An arginine juts from a helix of the FeoA domain protein from Eubacteriales, offering a binder both a positive charge and a long stalk to lean on. Beside it lie exposed leucines and the edge of a strand. The binder here is a nanobody. Every structure and binding outcome below comes from prediction, with nothing measured.

Target sequence: MRLSELERGRKARIVCLELEQTIVKRLMALGVIPGSPIEWIGSGPLKDPQIYRVRGCQFALRFEEAQRIRVEEMREGLCARLR

Starting nanobody: QVQLQESGGGLVQAGGSLRLSCAASGGISSINYMAWFRQAPGKAREFAAGIATVGGWTDYEDSVKGRFTISRDNAKNTMYLQMNSLKPEDTAVYYCAASKVLSAFSGLPRGLADYWGKGTQVTVSS

Modelled complex:
């Protein structure tokens, strides 16, 4: 699925970043890399920008940039429920 | 609460230079992006230049690229805008802005700015 399809209350892991290298380097500097869990926080008017969180860091993407990030929905594990 | 105070505005001839400063105080550890917006007479307030406080990357509106340089002094929590080769169309009130949300794309939408300064007037005469 695409990151732009992620809904509130759902968690996903990043699969790959299909973006220009400048944006990829910025995201990697924030720990936004394949395997990282990501959640949707909100958006501006007309669903742009999209606001996400990875490991406590909130960042904004354009809707079209969020469409270029592949994610997989996280399955809840027993360990994830303990916290 | 974060407070932003601009300085360095004024009147300058076309082709001249100015350096704007924005001093940040208060709960500044929550700020992840700082920017300069400008509002020309009768126009909307628009992004001009920005800088990430983490990673240090900079963004510029196309009309100011190569003429304006944004920078930040981490020790003083002060952001600067060096404006060279000024044109009459650069005449505007310049606002310092700060956001708790880090813009990963080029620029900062006005609605993501959490804190604003009062603005400083820049007037470029022909």
């Amino acid at each position: 699925m695409r990151l732009s399809e992620l809904e509130r209350g759902r968690k996903a892991r990043i699969v790959c970043l299909e973006l220009e290298q400048t944006i990829v380097k910025r995201l990697m500097a924030l720990g936004v890399i394949p395997g990282s869990p990501i959640e949707w926080i909100g958006s501006g008017p007309l669903k742009d920008p999209q606001i996400y969180r990875v490991r406590g860091c909130q960042f904004a993407l354009r809707f079209e940039e969020a469409q270029r990030i592949r994610v997989e929905e996280m399955r809840e594990g027993l360990c994830a429920r303990l916290r | 609460q974060v407070q932003l105070q601009e300085s360095g505005g004024g009147l300058v001839q076309a082709g001249g230079s100015l350096r704007l400063s924005c001093a940040a105080s208060g709960g500044i550890s929550s700020i992840n992006y700082m920017a300069w917006f400008r509002q020309a007479p009768g126009k909307a307030r628009e992004f001009a230049a920005g800088i990430a406080t983490v990673g240090g990357w900079t963004d510029y509106e196309d009309s100011v690229k190569g003429r304006f340089t944004i920078s930040r002094d981490n020790a003083k929590n002060t952001m600067y805008l060096q404006m060279n080769s000024l044109k009459p169309e650069d005449t505007a009130v310049y606002y310092c802005a700060a956001s708790k949300v880090l813009s990963a794309f080029s620029g900062l939408p006005r609605g993501l700015a959490d804190y604003w300064g009062k603005g400083t007037q820049v007037t470029v005469s022909s």

Residues are numbered sequentially along each chain, not by an antibody scheme. At the start, the nanobody's CDR2 loop meets that arginine, Arg26, through Trp57 and a salt bridge from Asp59, while CDR3 runs along target residues Gln58 to Arg62. Each variant is built on the running best and compared with it.

What happens when the binder's Leu102 is swapped to Tyr? This CDR3 leucine rests on target Leu30 and makes backbone hydrogen bonds with Gln58 and Ala60. Predicted stability is about unchanged, and leucine stays. Tyrosine keeps those contacts and adds Phe59, suggesting room for a ring but little reward for it.

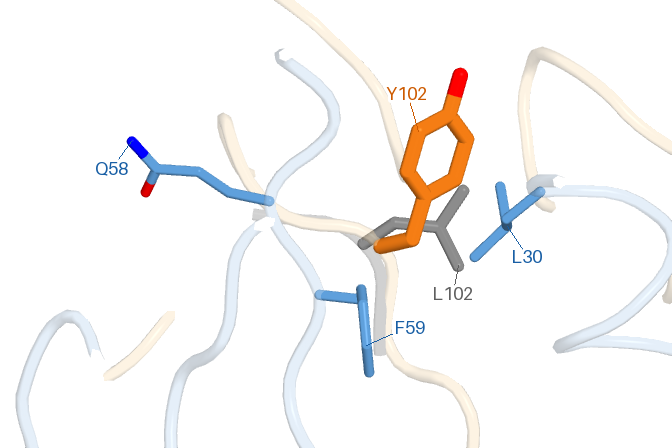
Leu102 to Tyr near Leu30, Gln58 and Phe59, with the old side chain gray, the new one orange and target residues blue. Each close-up shows one of several predicted models, with close polar atoms joined by dashes; the text follows the consensus of the predictions, so the two can differ.

How does Phe105 to Pro fare? The CDR3 ring lies against target Pro49, Ala60, Leu61 and Arg62. The result is a large predicted loss, with no reliable placement of the binder. Proline probably cannot cover the same surface, and it also constrains the backbone.

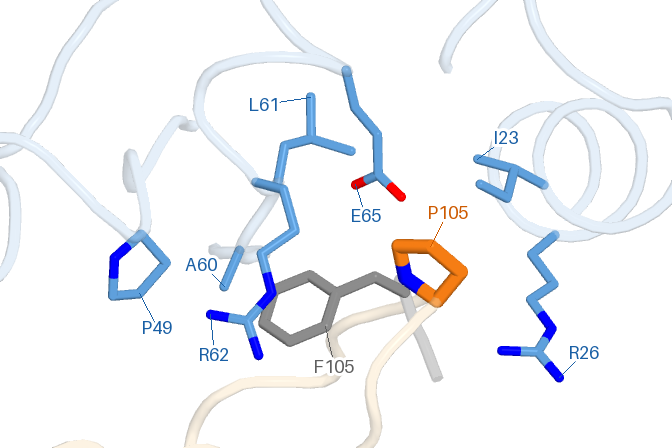
Phe105 to Pro, laid onto the earlier pose, with target Pro49, Ala60, Leu61 and Arg62.

What about Trp57 to Asp in CDR2? The tryptophan leans on target Arg26 and Leu30. The swap is predicted to destabilize the complex severely, and the binding arrangement becomes uncertain. A negative charge might seem suited to arginine, but it likely cannot replace a broad ring covering both residues.

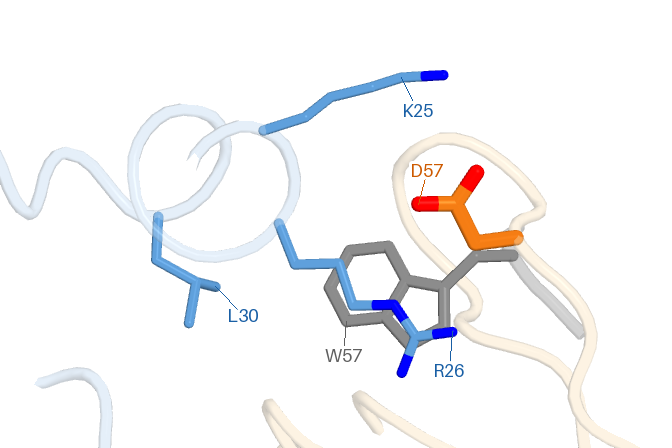
Trp57 to Asp beside target Lys25, Arg26 and Leu30.

What does Pro109 to Gln do? This CDR3 proline only grazes target Arg62. A predicted loss follows, with no dependable model of the complex. So faint a contact hardly explains that; proline's rigidity may help shape the loop.

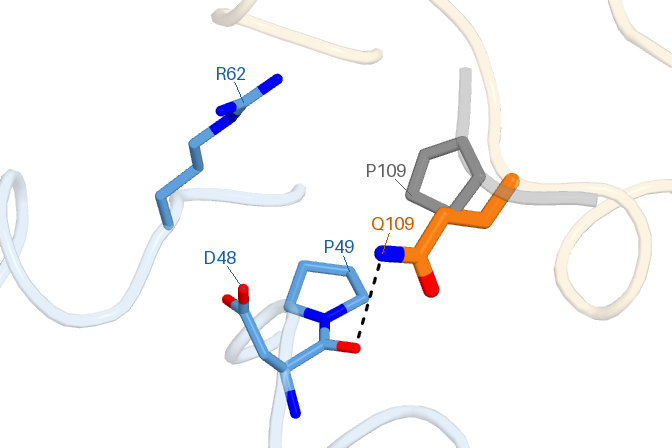
Pro109 to Gln near target Asp48, Pro49 and Arg62.

And Phe105 to Arg? The phenylalanine still spans target Pro49 and Ala60 through Arg62. Predicted stability falls sharply, and the binder finds no convincing position. As with proline, the hydrophobic ring is gone, and a positive charge near Arg62 may add to the cost.

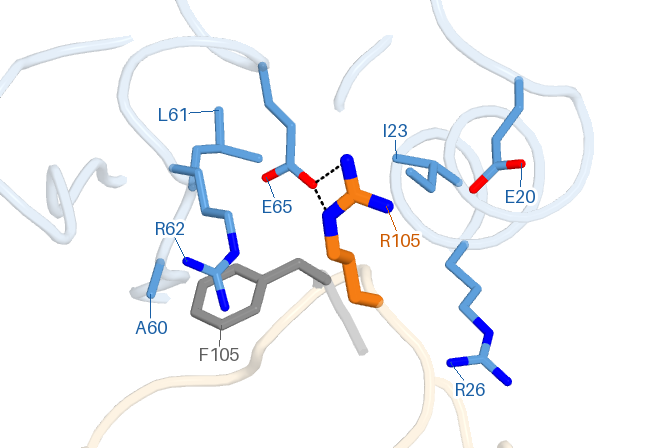
Phe105 to Arg among target Ile23, Arg26, Leu61, Arg62 and Glu65.

What comes of pairing Ala104 to Val with Ser106 to Gly? In CDR3, the backbone of Ala104 hydrogen-bonds to target Arg26 and Ala60, while Ser106 brushes Arg26. Together the swaps are predicted to stabilize the complex, and both enter the running best. Val104 keeps the Arg26 bond and nestles against Arg26 and Leu27, though the Ala60 bond drops out; Gly106 remains marginal. Better filling beside the helix is plausible, but neither swap can be credited alone.

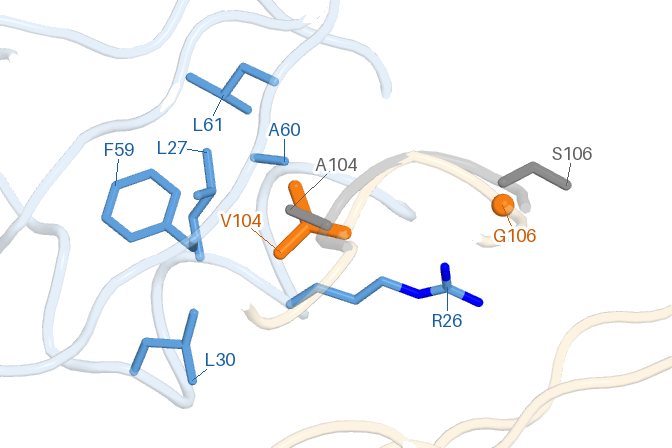
Ala104 to Val and Ser106 to Gly, with target Arg26, Leu27, Leu30 and Ala60.

How does Trp57 to Tyr compare? Tryptophan covers both Arg26 and Leu30 on the target helix. The variant is a predicted loss. Tyrosine holds on to Arg26 but loses Leu30, so the reach of the larger ring seems to matter.

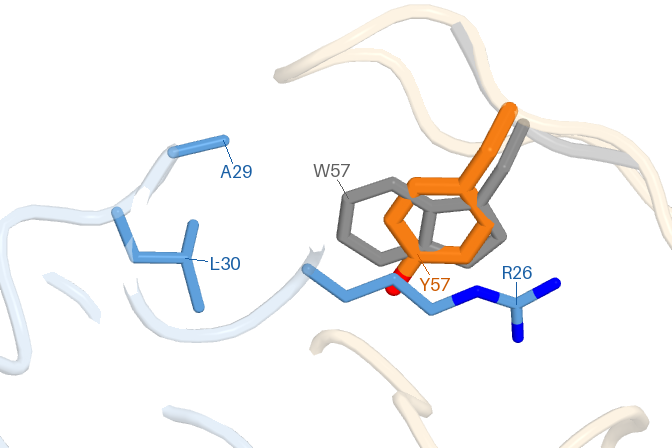
Trp57 to Tyr beside target Arg26, Ala29 and Leu30.

What follows from Val101 to Thr? This CDR3 valine sits against target Ile51, Phe59 and Ala60. The swap brings a predicted gain and is carried forward. Threonine gives up Ile51 but keeps the other contacts, and it touches and hydrogen-bonds to Gln58. Its hydroxyl may suit that polar neighbor while preserving a valine-like shape.

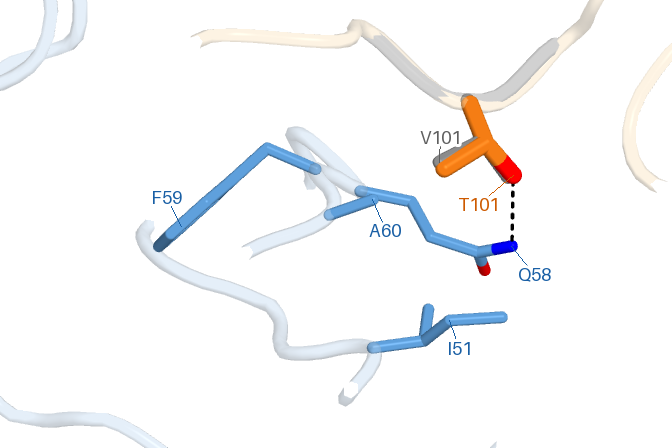
Val101 to Thr with target Ile51, Gln58, Phe59 and Ala60.

What if Thr101 then changes to Glu? Threonine bonds to target Gln58 and lies along Gln58, Phe59 and Ala60. This is predicted to destabilize the complex. Glutamate still bonds to Gln58 and reaches Ile51, and the binder's Phe105 picks up Glu65, but position 101 loses Phe59 and Ala60. A charged group probably fits this partly nonpolar spot poorly.

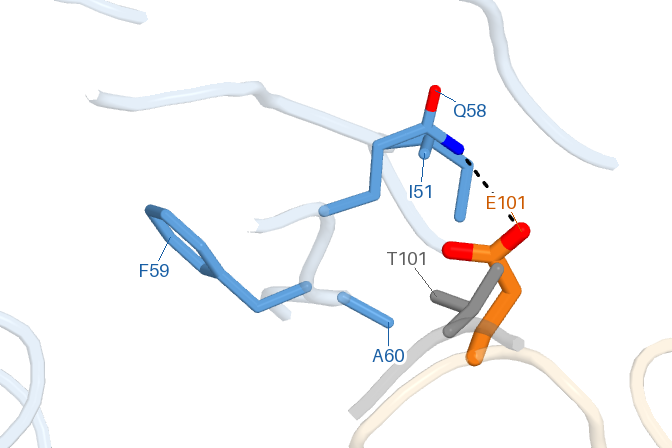
Thr101 to Glu with target Ile51, Gln58, Phe59 and Ala60.

Where does Leu112 to Pro lead? This CDR3 leucine touches target Pro49. The predicted loss is large. Proline makes no lasting contact with the target, and besides giving up Pro49 it may distort the loop.

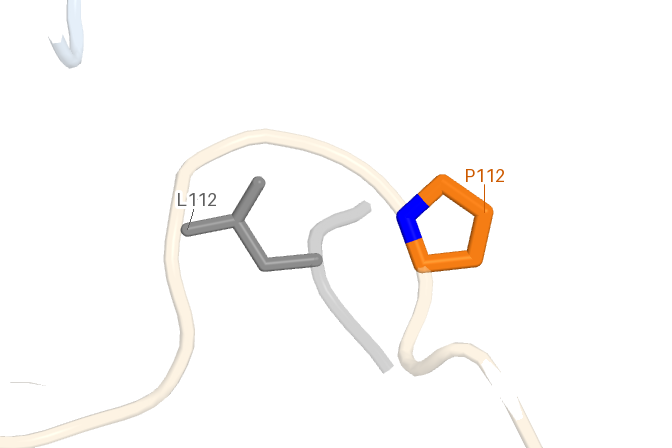
Leu112 to Pro, with the old binder laid onto the new pose and no target residue close enough to draw.

What is the effect of Leu102 to Val? In the running best, leucine contacts target Leu30 and Phe59, with backbone bonds to Gln58 and Ala60. Valine is predicted to stabilize the complex and is kept. All those contacts survive, and the binder's Val104 regains its backbone bond to Ala60. Valine favors extended backbones, so it may align the loop with the target strand better than leucine or tyrosine does.

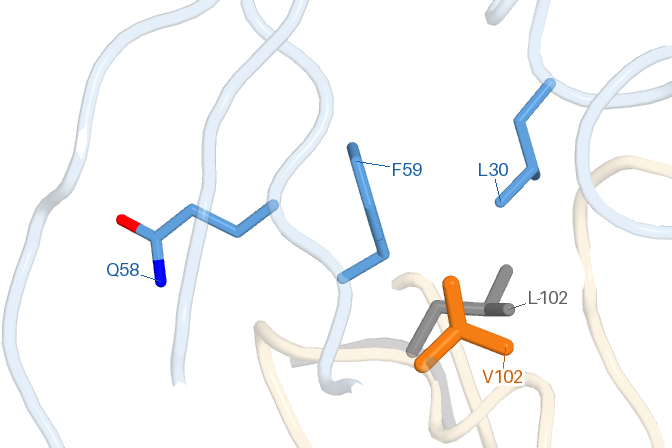
Leu102 to Val with target Leu30, Gln58 and Phe59.

How does the complex respond to Val104 to Asp? Valine is tucked against target Arg26, Leu27 and Leu61, with backbone bonds to Arg26 and Ala60. There is a heavy predicted loss, and no trustworthy pose emerges. Burying a carboxylate among leucines likely costs more than the nearby arginine can repay.

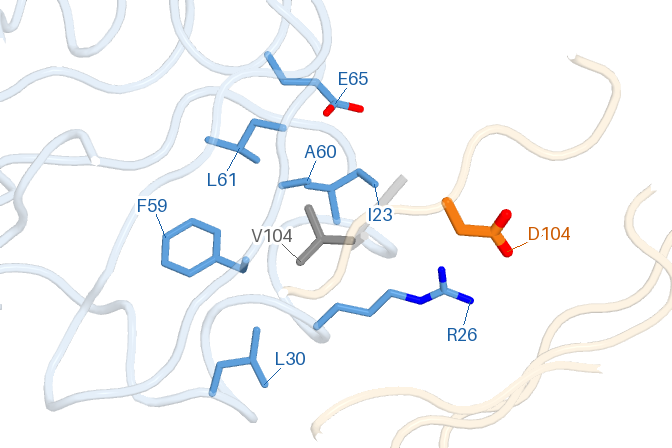
Val104 to Asp, laid onto the earlier pose, with target Arg26, Phe59, Ala60 and Leu61.

What does Leu108 to Phe change? This CDR3 leucine has no persistent contact with the target. The prediction stays about level, and the swap is not adopted. Phenylalanine makes no lasting contact either. Elsewhere, the binder's Pro109 gains target Pro49 while Val104 loses its Ala60 bond, shifts that may offset each other.

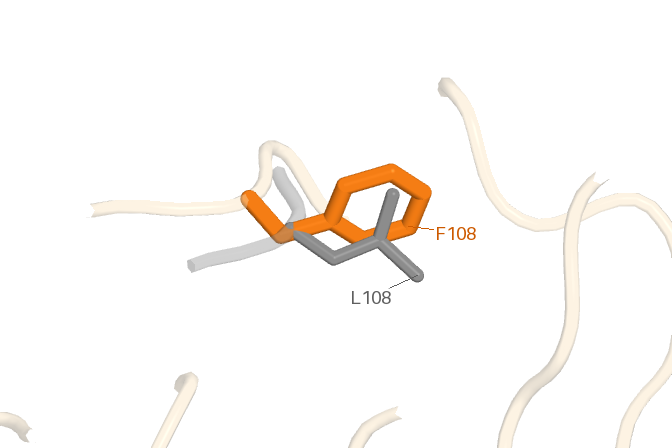
Leu108 to Phe, with no target residue close enough to draw.

What about Thr101 to Val together with Ser103 to Ala? Threonine bonds to target Gln58 and touches Phe59 and Ala60, while its CDR3 neighbor Ser103 skims Ala60. Predicted stability hardly moves, so the running best stands. Val101 trades the hydrogen bond for contact with Ile51 and Gln58, and Ala103 stays peripheral. Threonine's earlier edge may depend on its surroundings, or Ala103 may compensate; the pair cannot settle which.

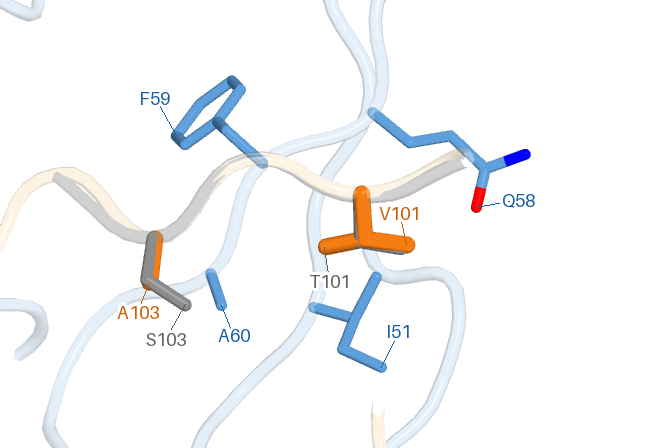
Thr101 to Val and Ser103 to Ala, with target Ile51, Gln58, Phe59 and Ala60.

How does Thr101 to Asp turn out? Again the starting point is threonine's bond to target Gln58 and its contact with Phe59 and Ala60. Aspartate is predicted to destabilize the complex greatly. Like glutamate, it bonds to Gln58 and touches Ile51 but loses Phe59 and Ala60. The hydrogen bond seems worth little without a snug, uncharged fit.

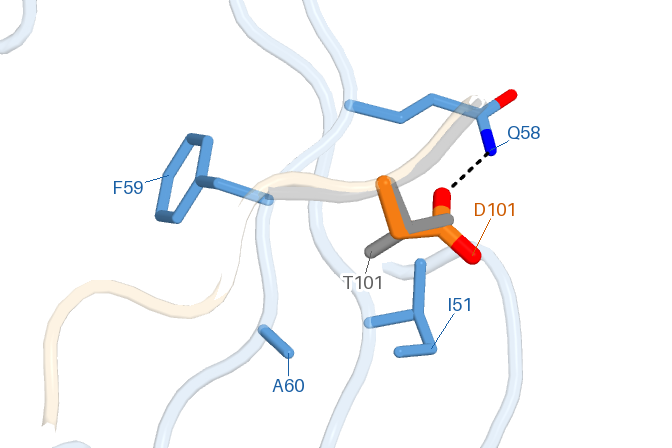
Thr101 to Asp with target Ile51, Gln58, Phe59 and Ala60.

What happens when Trp57 to Asp is combined with Phe105 to Met? Tryptophan covers target Arg26 and Leu30, and phenylalanine now meets Pro49, Ala60, Leu61, Arg62 and Glu65. The pair gives a large predicted loss and leaves the binder's placement unresolved. Asp57 alone was already very costly, so this says little about methionine.

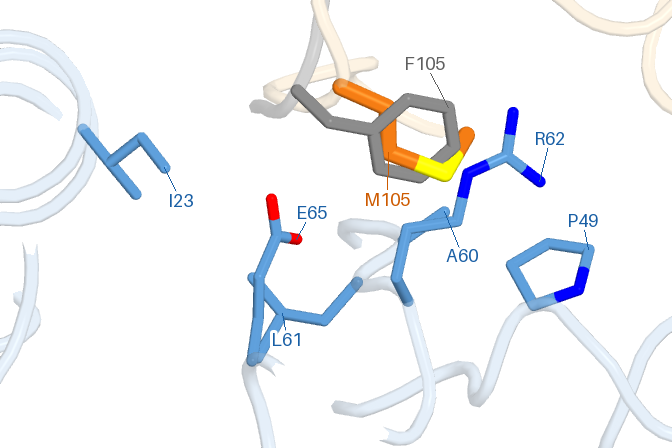
Phe105 to Met, one swap of the pair, with target Pro49, Ala60, Leu61, Arg62 and Glu65.

What does Trp57 to Asp do by itself in the current running best? The ring still lies over target Arg26 and Leu30. Once more the swap is predicted to destabilize the complex severely. Aspartate only just reaches Arg26 and misses Leu30, so the CDR3 changes apparently cannot make up for the missing ring.

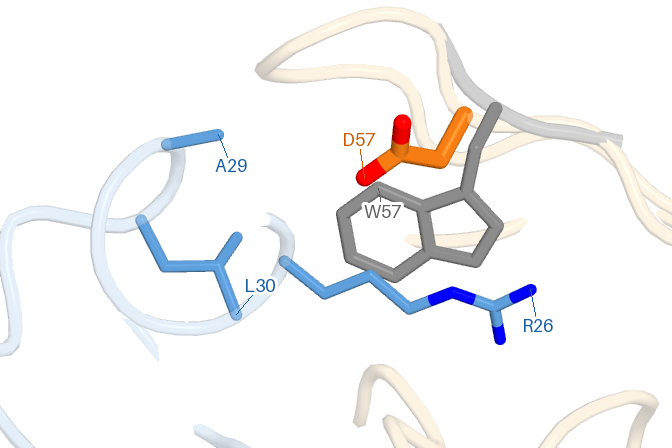
Trp57 to Asp beside target Arg26, Ala29 and Leu30.

And what of Lys100 to Arg? This CDR3 lysine makes only glancing contact with target Gln58. No clear gain or loss is predicted, and lysine stays. Arginine is just as marginal, as might be expected when one long, positive side chain replaces another at the rim.

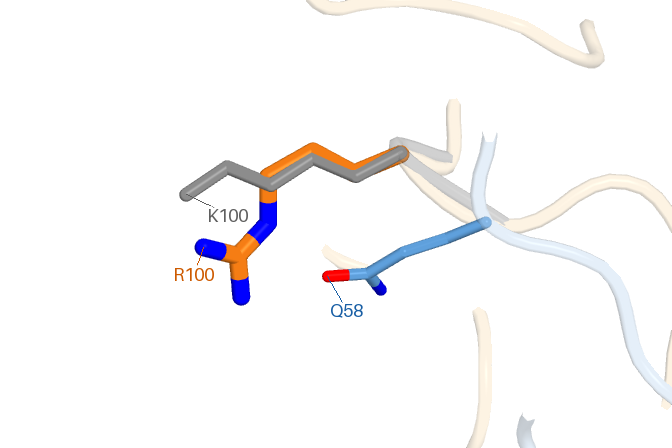
Lys100 to Arg near target Gln58.

Which design comes out best overall? It carries Val101 to Thr, Leu102 to Val, Ala104 to Val and Ser106 to Gly. Together these give a large predicted gain over the start, with a confidently modelled interface.

Final nanobody: QVQLQESGGGLVQAGGSLRLSCAASGGISSINYMAWFRQAPGKAREFAAGIATVGGWTDYEDSVKGRFTISRDNAKNTMYLQMNSLKPEDTAVYYCAASKTVSVFGGLPRGLADYWGKGTQVTVSS

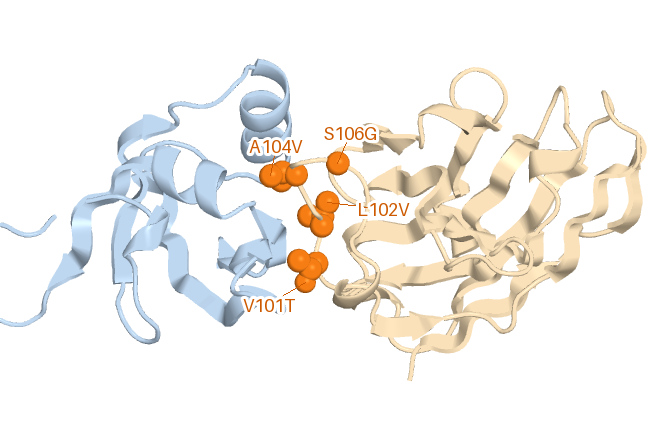
The whole final complex, with the target pale blue, the binder pale orange and side chains that differ from the start as orange spheres.

So what does this target want from a binder? On the helix, the predictions favor tryptophan at binder position 57, spanning target Arg26 and Leu30. Binder Val54 also touches Leu30 and Asp59 forms the salt bridge to Arg26, though neither was varied. Along the strand, they favor compact, branched, uncharged residues: threonine or perhaps valine at 101, valine at 102 with its backbone bonded to Gln58 and Ala60, and valine at 104 against Leu27 and Leu61, adopted together with Gly106. They also favor keeping Phe105 across Pro49 and the Ala60 to Arg62 stretch, Leu112 against Pro49, and proline at 109.

Binder positions 100 and 108 appear tolerant of the similar side chains tried. The swaps to avoid, by these predictions, are acids at 57, 101 or 104, a smaller ring at 57, arginine at 105, glutamine at 109, and proline at 105 or 112. Despite its prominent arginine, the site is modelled to reward close nonpolar fit and backbone pairing more than added charge.